Target: MKRTIILEKVKATEKVVRQIETENVLVFVVDRSISKPEIKKEVENVFDVEVQKVRTHTSKNKKIAYVKLKPEFVAADVATKLGVI

Starting antibody Fv: VH: EVQLVQSGAEVKKPGASVKVSCKASGYTYTSFGAHWVRQAPGQGLEWIGGIYISDGSTKYRRKFQGRVTMTADTSTSTVYMELSSLRSEDTAVYYCTRGDLGDPGQGFYYWGQGTLVTVSS VL: DVQVTQSPSSLSASVGDRVTITCRSSQSLLTILGFNMLSWYLHKPGKAPQLLIYGASNRASGVPDRFSGSGSGTDFTLTISSLQPEDFATYYCLQHYSYPYTFGQGTKVEIK

Here is the predicted structure of the unmutated complex.
């Protein structure tokens, strides 16, 4: 079963932009079956960053992941490269 | 422009150690991972290991575990690789390398110029 | 450990030829975030390796558009649409899905 990220489908809303800038957080929509440790490992590997904390929230059969980067990394820079902001 | 500048060539005897440095220059230092890759004469590229500069955590290929130590000095934007108990088969060009921020799955975008380490009696 | 195997190990070609190199992984390199952790490098003696393709299919900055990558999961292809004199080199694929990172054995592209 293929698990995919759909971040580009959820363009940054005003709230998401604020979270990226003020909380140093990246936001992903992932399949409900994906665990916090899996999300952390994948984000660290794909973006070559270090993750401080992962929070998740289930909405409409999807899991929204809030991935806080360690202070040495700037989530806004990553989001800019992704085209989300 | 980001550049990775490595220390100069080394000639060592079997059993000795070598420490190669790699300094980021030409732009502001960043704190993501750095890696070491070597190529022995007539051989392909071989990943040795990597280090996250921010906390010094390391991963090494098993064949080097116990002989390699990678360290970082954040104040000078420099990473080091030390290889001990050198043998003739450790003769190779050693490269430091790293990715660029925010390009997903990029692999190794920046490369140092290489450091030749020759192990001979 | 994840193994990657290149084919062929070497080839002879002329300027203008279309060249295809394959890389096969012992397990899928497709991450749950939807990125293939497979990159391609060009290496000439006396020079540092150069990144050509990342994420299986994305050209790195400054790489001519005659270079293209394709594939996903376990099977990947590097294509040079019209070989140029500067393209005679050794090519490597790298899996960086999981530690230890592993290179393919290399494909030497030689002038015919």
């Amino acid at each position: 079963m293929k698990r995919t990220i759909i971040l580009e489908k959820v363009k940054a809303t005003e709230k998401v932009v604020r979270q990226i800038e003020t909380e140093n957080v990246l936001v992903f929509v992932v399949d409900r079956s994906i665990s916090k440790p899996e999300i952390k490992k994948e984000v660290e590997n794909v973006f070559d960053v270090e993750v401080q904390k992962v929070r998740t929230h289930t909405s409409k059969n999807k899991k929204i992941a809030y991935v806080k980067l360690k202070p040495e990394f700037v989530a806004a820079d990553v989001a800019t490269k992704l085209g989300v902001i | 422009e980001v550049q990775l500048v490595q220390s100069g060539a080394e000639v060592k005897k079997p059993g000795a150690s070598v420490k190669v440095s790699c300094k980021a220059s030409g732009y502001t230092y960043t704190s993501f991972g750095a890696h070491w890759v070597r190529q022995a004469p007539g051989q392909g590229l071989e990943w040795i290991g990597g280090i996250y500069i921010s906390d010094g955590s390391t991963k090494y290929r098993r064949k080097f575990q116990g002989r390699v130590t990678m360290t970082a000095d954040t104040s000078t934007s420099t990473v080091y690789m030390e290889l001990s108990s050198l043998r003739s088969e450790d003769t190779a060009v050693y490269y430091c390398t790293r990715g660029d921020l925010g390009d997903p799955g990029q692999g190794f975008y920046y490369w140092g110029q290489g450091t030749l380490v020759t192990v001979s009696s | 450990d994840v193994q990657v195997t290149q084919s062929p190990s070497s080839l002879s070609a002329s300027v203008g030829d279309r060249v295809t190199i394959t890389c096969r992984s012992s397990q899928s390199l497709l991450t749950i975030l939807g990125f293939n952790m497979l990159s391609w490098y060009l290496h000439k003696p006396g020079k540092a390796p150069q990144l050509l393709i990342y994420g299986a299919s994305n050209r790195a900055s400054g790489v001519p558009d005659r270079f293209s990558g394709s594939g996903s999961g376990t099977d990947f292809t590097l294509t040079i649409s019209s070989l140029q004199p500067e393209d005679f080199a050794t090519y490597y694929c790298l899996q960086h899905y999981s530690y230890p990172y592993t290179f393919g054995q290399g494909t030497k592209v030689e002038i015919k």

The target is archaeal large ribosomal subunit protein uL23. The site centres on helical residues E42 to F47, the adjoining D48 to E50 loop, and nearby F73 and K81. Antibody residues carry H: or L: for heavy or light chain, target residues have no prefix, and numbering is sequential along each chain. All structures and binding effects here are computed, not measured. Each round mutates the incumbent, the best design so far.

Problem: In CDR-H3, H:L101 makes a backbone hydrogen bond to K81. What does H:L101P do?

Solution: It is predicted to bind better and becomes the incumbent. Proline keeps the bond and rests against F73, while H:G102 gains a backbone bond with F47. The ring may hold the loop in a suitable shape.

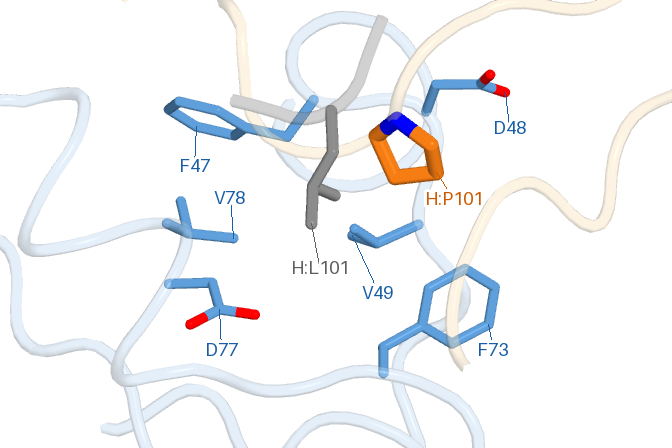
H:L101P near F47, F73 and D77, with the old side chain gray, the new orange and target residues blue. Each close-up shows one of several predicted models, with close polar atoms joined by dashes; some don't hold up in repeat predictions, and the text doesn't count them.

Problem: H:D103 forms a salt bridge with K81, and L:F35 in CDR-L1 contacts L7 and V46. How does H:D103G/L:F35I fare?

Solution: The pair is predicted to be neutral, so the incumbent stays. Isoleucine keeps both hydrophobic contacts, while glycine only grazes the target, suggesting that this salt bridge is dispensable.

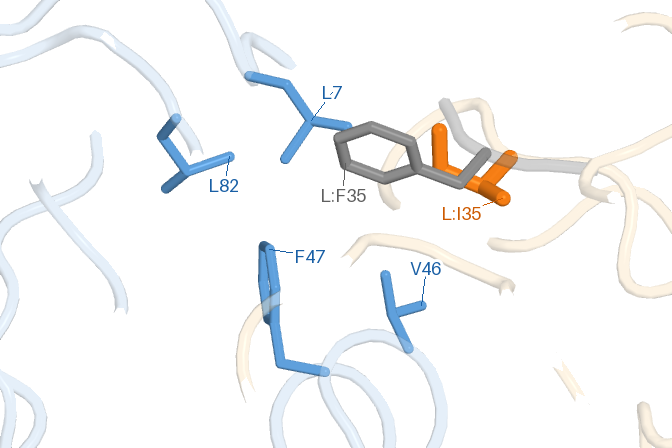
L:F35I beside L7, V46 and L82.

Problem: H:G99 brushes D48, while L:I32 lies against I5 and E42. What about H:G99W/L:I32K?

Solution: It ranks far lower, with no reliable placement on the target. Tryptophan may crowd the loop, or lysine may spoil isoleucine's packing; the two effects cannot be separated.

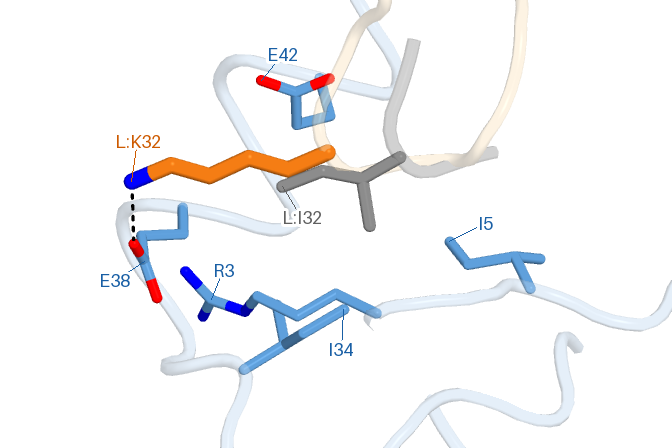
L:I32K among R3, I5, I34 and E42.

Problem: H:P101 contacts F73 and hydrogen-bonds to K81. What follows from H:P101D?

Solution: The modelled interaction gets much weaker, and no dependable pose emerges. Aspartate gives up the rigid ring and probably brings unwelcome charge near F73 and D48.

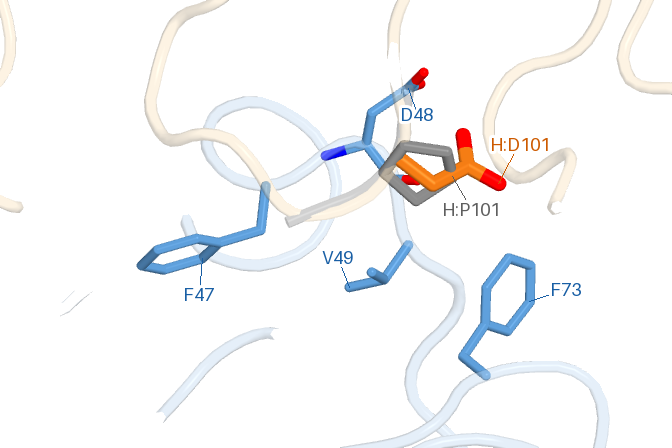
H:P101D near F47, D48 and F73.

Problem: H:F32 in CDR-H1 skims F73, and H:G105 bonds backbone to backbone with V46. Where does H:F32S/H:G105R rank?

Solution: It comes out far behind in the prediction, its docking uncertain. Arginine may not fit where glycine approaches the helix, though serine could also contribute.

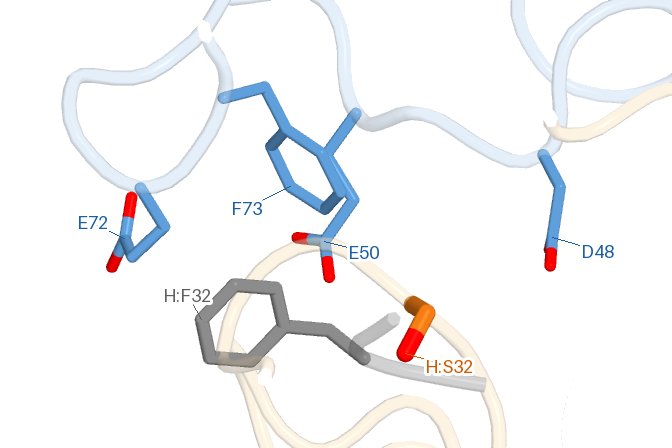
H:F32S overlaid on the earlier pose, near D48, E50 and F73.

Problem: H:P104 rests on F47, and L:I32 on I5 and E42. What happens with H:P104Y/L:I32Y?

Solution: The variant is predicted to bind much worse and finds no convincing pose. Either aromatic ring could be too large for its position.

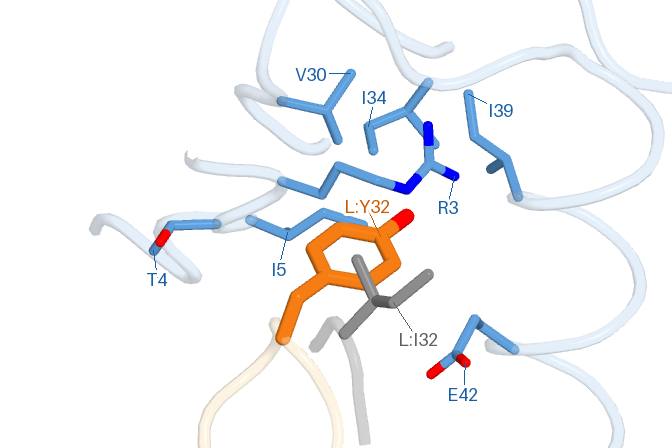
L:I32Y overlaid on the earlier pose, near I5, I34 and E42.

Problem: And if H:P104L alone alters that contact with F47?

Solution: It is predicted to be strongly deleterious, leaving the complex poorly defined. Leucine is still hydrophobic, so proline's compact shape or backbone constraint probably matters.

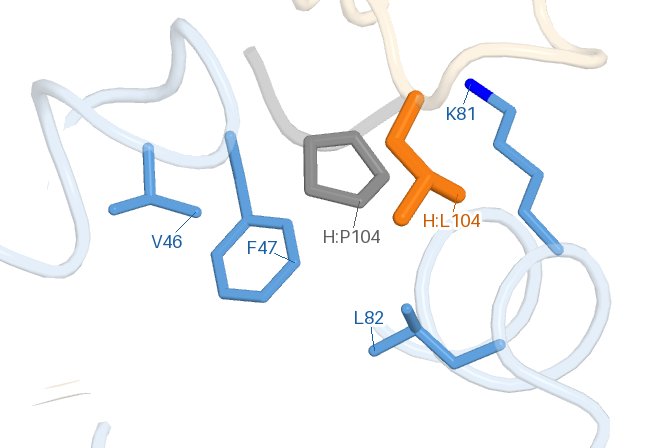
H:P104L beside V46, F47 and L82.

Problem: L:L33 contacts I5, L7, E42, V43 and V46, while L:M37 meets N45 and V46. How does L:L33K/L:M37H compare?

Solution: It ranks far lower, without a trustworthy pose. Charged or polar groups plausibly suit this largely hydrophobic surface poorly, but neither mutation is tested alone.

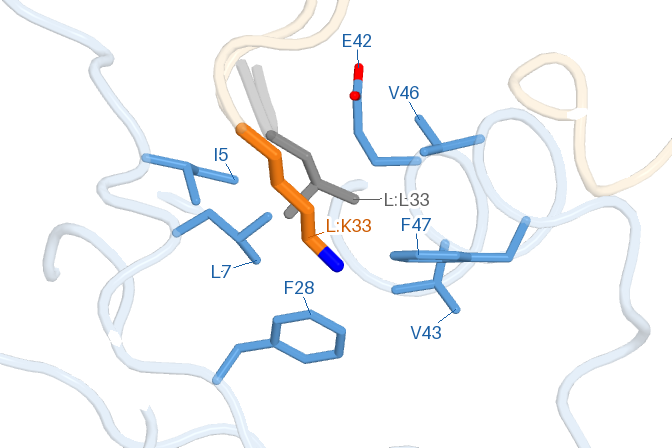
L:L33K overlaid on the earlier pose, near L7, V43 and V46.

Problem: H:F32 only grazes F73, and H:D103 pairs with K81. What does H:F32R/H:D103S do?

Solution: The modelled interaction gets stronger, and both mutations carry forward. Arginine lies along D48, V49 and E50, forms a salt bridge with E44 and makes backbone bonds with D48. H:Y29 and H:G33 also gain contacts, while serine hardly reaches the target. A positive charge in this acidic patch is the likely benefit, although the pair is only tested together.

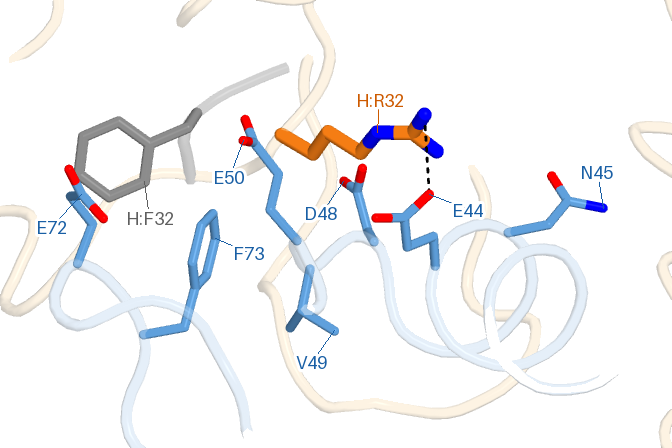
H:F32R among E44, D48, V49 and E50.

Problem: H:S31 brushes D48 and F73, and H:Q106 has no lasting target contact. What about H:S31G/H:Q106S?

Solution: It comes out ahead in the prediction and becomes the incumbent. Glycine just reaches D48, and serine skims V46 and D48. These faint contacts do not explain the gain.

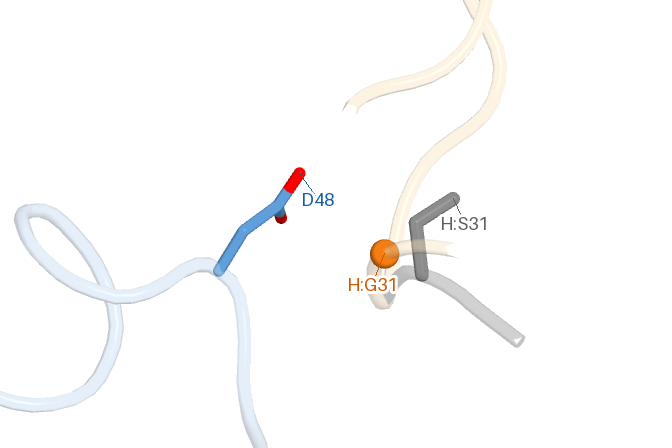
H:S31G beside D48.

Problem: H:G102 shares a backbone hydrogen bond with F47. How does H:G102D fare?

Solution: It is predicted to bind much worse. The pose shifts, and the new aspartate forms a salt bridge with K81 while H:D100 loses its own. The added acid seems to compete for that lysine and displace the loop.

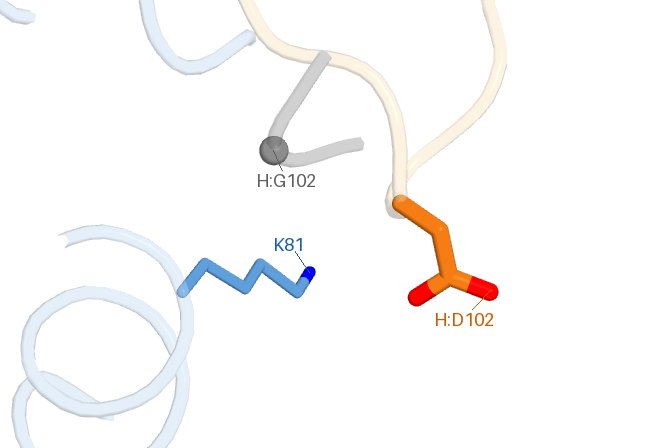
H:G102D beside K81, with the old binder overlaid on the new pose.

Problem: H:G31 lightly touches D48, and H:P101 contacts F73 and K81. Where does H:G31Y/H:P101D land?

Solution: It ranks far lower. Aspartate keeps proline's contacts and tyrosine grazes F73, but H:R32 loses its backbone bonds with D48. H:P101D already ranks poorly alone, and tyrosine may additionally disturb CDR-H1.

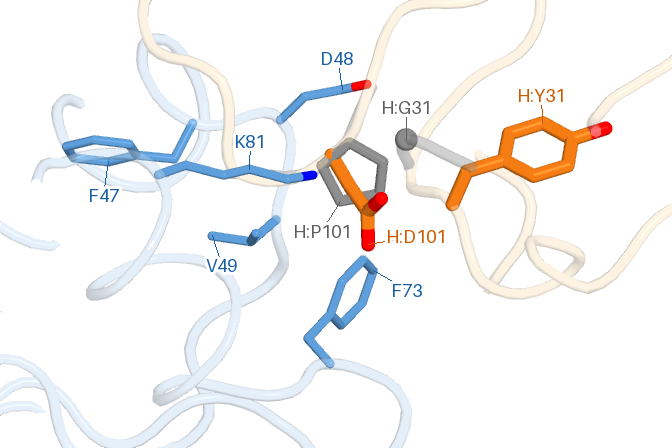
H:G31Y/H:P101D near D48, F73 and K81.

Problem: What if H:G31I alone replaces that glycine beside D48?

Solution: The modelled interaction gets weaker. Isoleucine finds no stable contact, H:R32 again loses its backbone bonds with D48, and H:Y29 leaves F73. Bulk here apparently pushes the neighbours out of position.

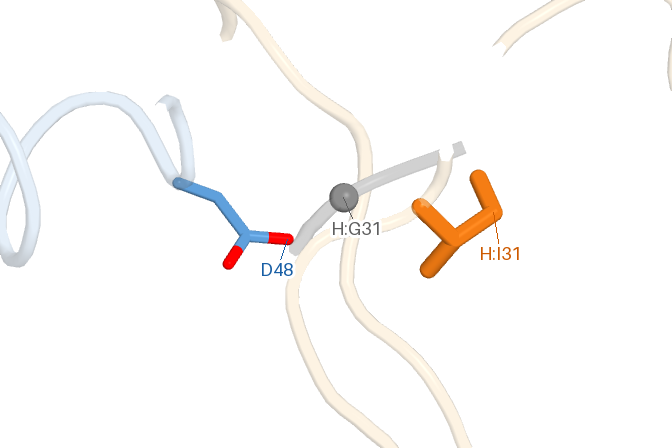
H:G31I beside D48.

Problem: H:G102 bonds with F47, and L:T31 sits against V46. What follows from H:G102D/L:T31V?

Solution: The pair is predicted to be strongly deleterious, with no reliable pose. H:G102D alone could account for that, so valine's effect remains unknown.

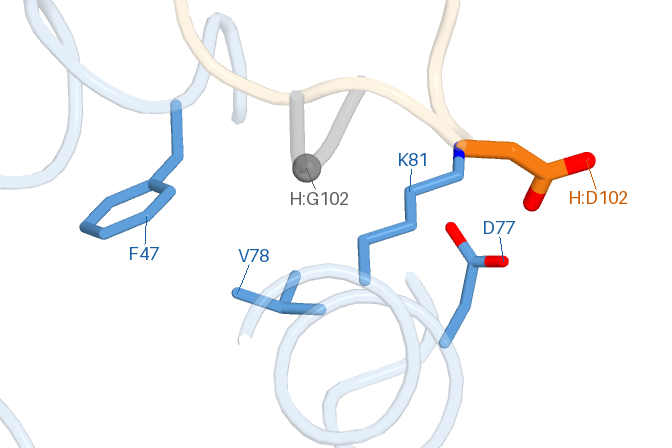
H:G102D overlaid on the earlier pose, near F47, D77 and K81.

Problem: How does H:G102W compare, replacing the same F47-bonded glycine with an uncharged residue?

Solution: It falls far behind in the prediction. Tryptophan lies against D77 and K81, but the F47 bond and the H:D100 salt bridge disappear. Two very different replacements cause the same losses, suggesting that this turn needs glycine.

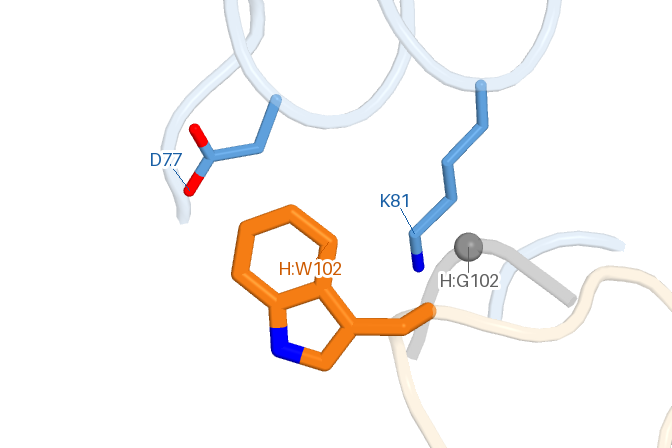
H:G102W near D77 and K81, with the old binder overlaid on the new pose.

Problem: H:S103 skims V46 and K81, while L:L33 nestles against E42, V43 and V46. What does H:S103M/L:L33Y do?

Solution: It is predicted to bind much worse. Tyrosine reaches L7 and makes a backbone bond with I5 but loses V46, which methionine only brushes. The ring may fit the helix less well than leucine.

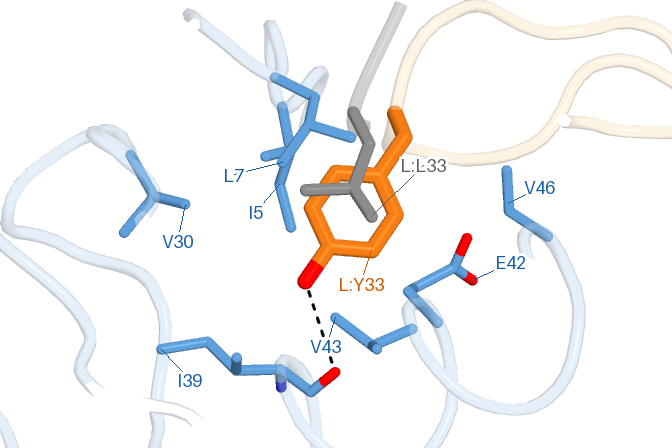
L:L33Y among I5, L7, E42, V43 and V46.

Problem: H:G31 grazes D48, and H:S103 grazes V46 and K81. How does H:G31A/H:S103M fare?

Solution: It ranks about the same, and the incumbent stays. Alanine contacts D48 and methionine contacts K81, while L:F35 loses L82. Both mutations seem tolerated, which points to L:L33Y as the likelier cause of the previous round's drop.

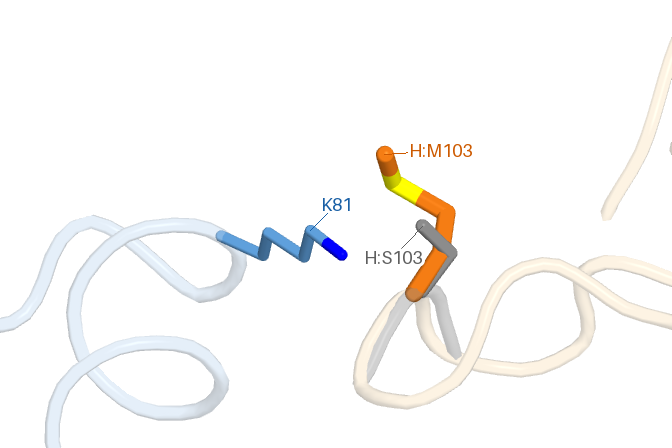
H:S103M beside K81.

The best design overall carries H:S31G/H:F32R/H:L101P/H:D103S/H:Q106S. It is predicted to bind far better than the start, with a confidently modelled interface.

Final antibody Fv: VH: EVQLVQSGAEVKKPGASVKVSCKASGYTYTGRGAHWVRQAPGQGLEWIGGIYISDGSTKYRRKFQGRVTMTADTSTSTVYMELSSLRSEDTAVYYCTRGDPGSPGSGFYYWGQGTLVTVSS VL: DVQVTQSPSSLSASVGDRVTITCRSSQSLLTILGFNMLSWYLHKPGKAPQLLIYGASNRASGVPDRFSGSGSGTDFTLTISSLQPEDFATYYCLQHYSYPYTFGQGTKVEIK

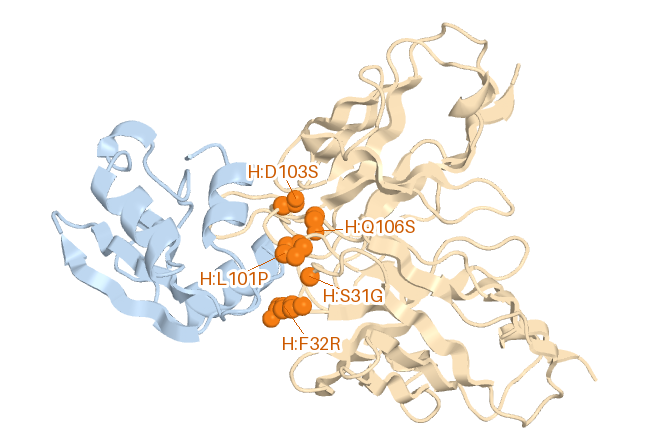
The final complex, with the target pale blue, the binder pale orange and side chains that differ from the start as orange spheres.

What does this target want from a binder? The predictions favor a compact CDR-H3, with H:P101 on F73, H:P104 on F47 and L82, and H:G102 and H:G105 bonding to the backbone of F47 and V46. They favor complementary charges too: H:D100 facing K81, and H:R32 in the acidic patch of E44, D48 and E50, with glycine or alanine beside it at H:31. In CDR-L1, they favor hydrophobic side chains at L:32, L:33, L:35 and L:37 along the helix from E42 to V46.

H:103 appears permissive, and L:35 seems to accept isoleucine. The predictions argue against bulk at H:31, aspartate at H:101, and replacing H:G102 or H:P104. On the weaker evidence of paired mutations, they also disfavor lysine or tyrosine at L:32 and L:33, and large side chains at H:99 and H:105.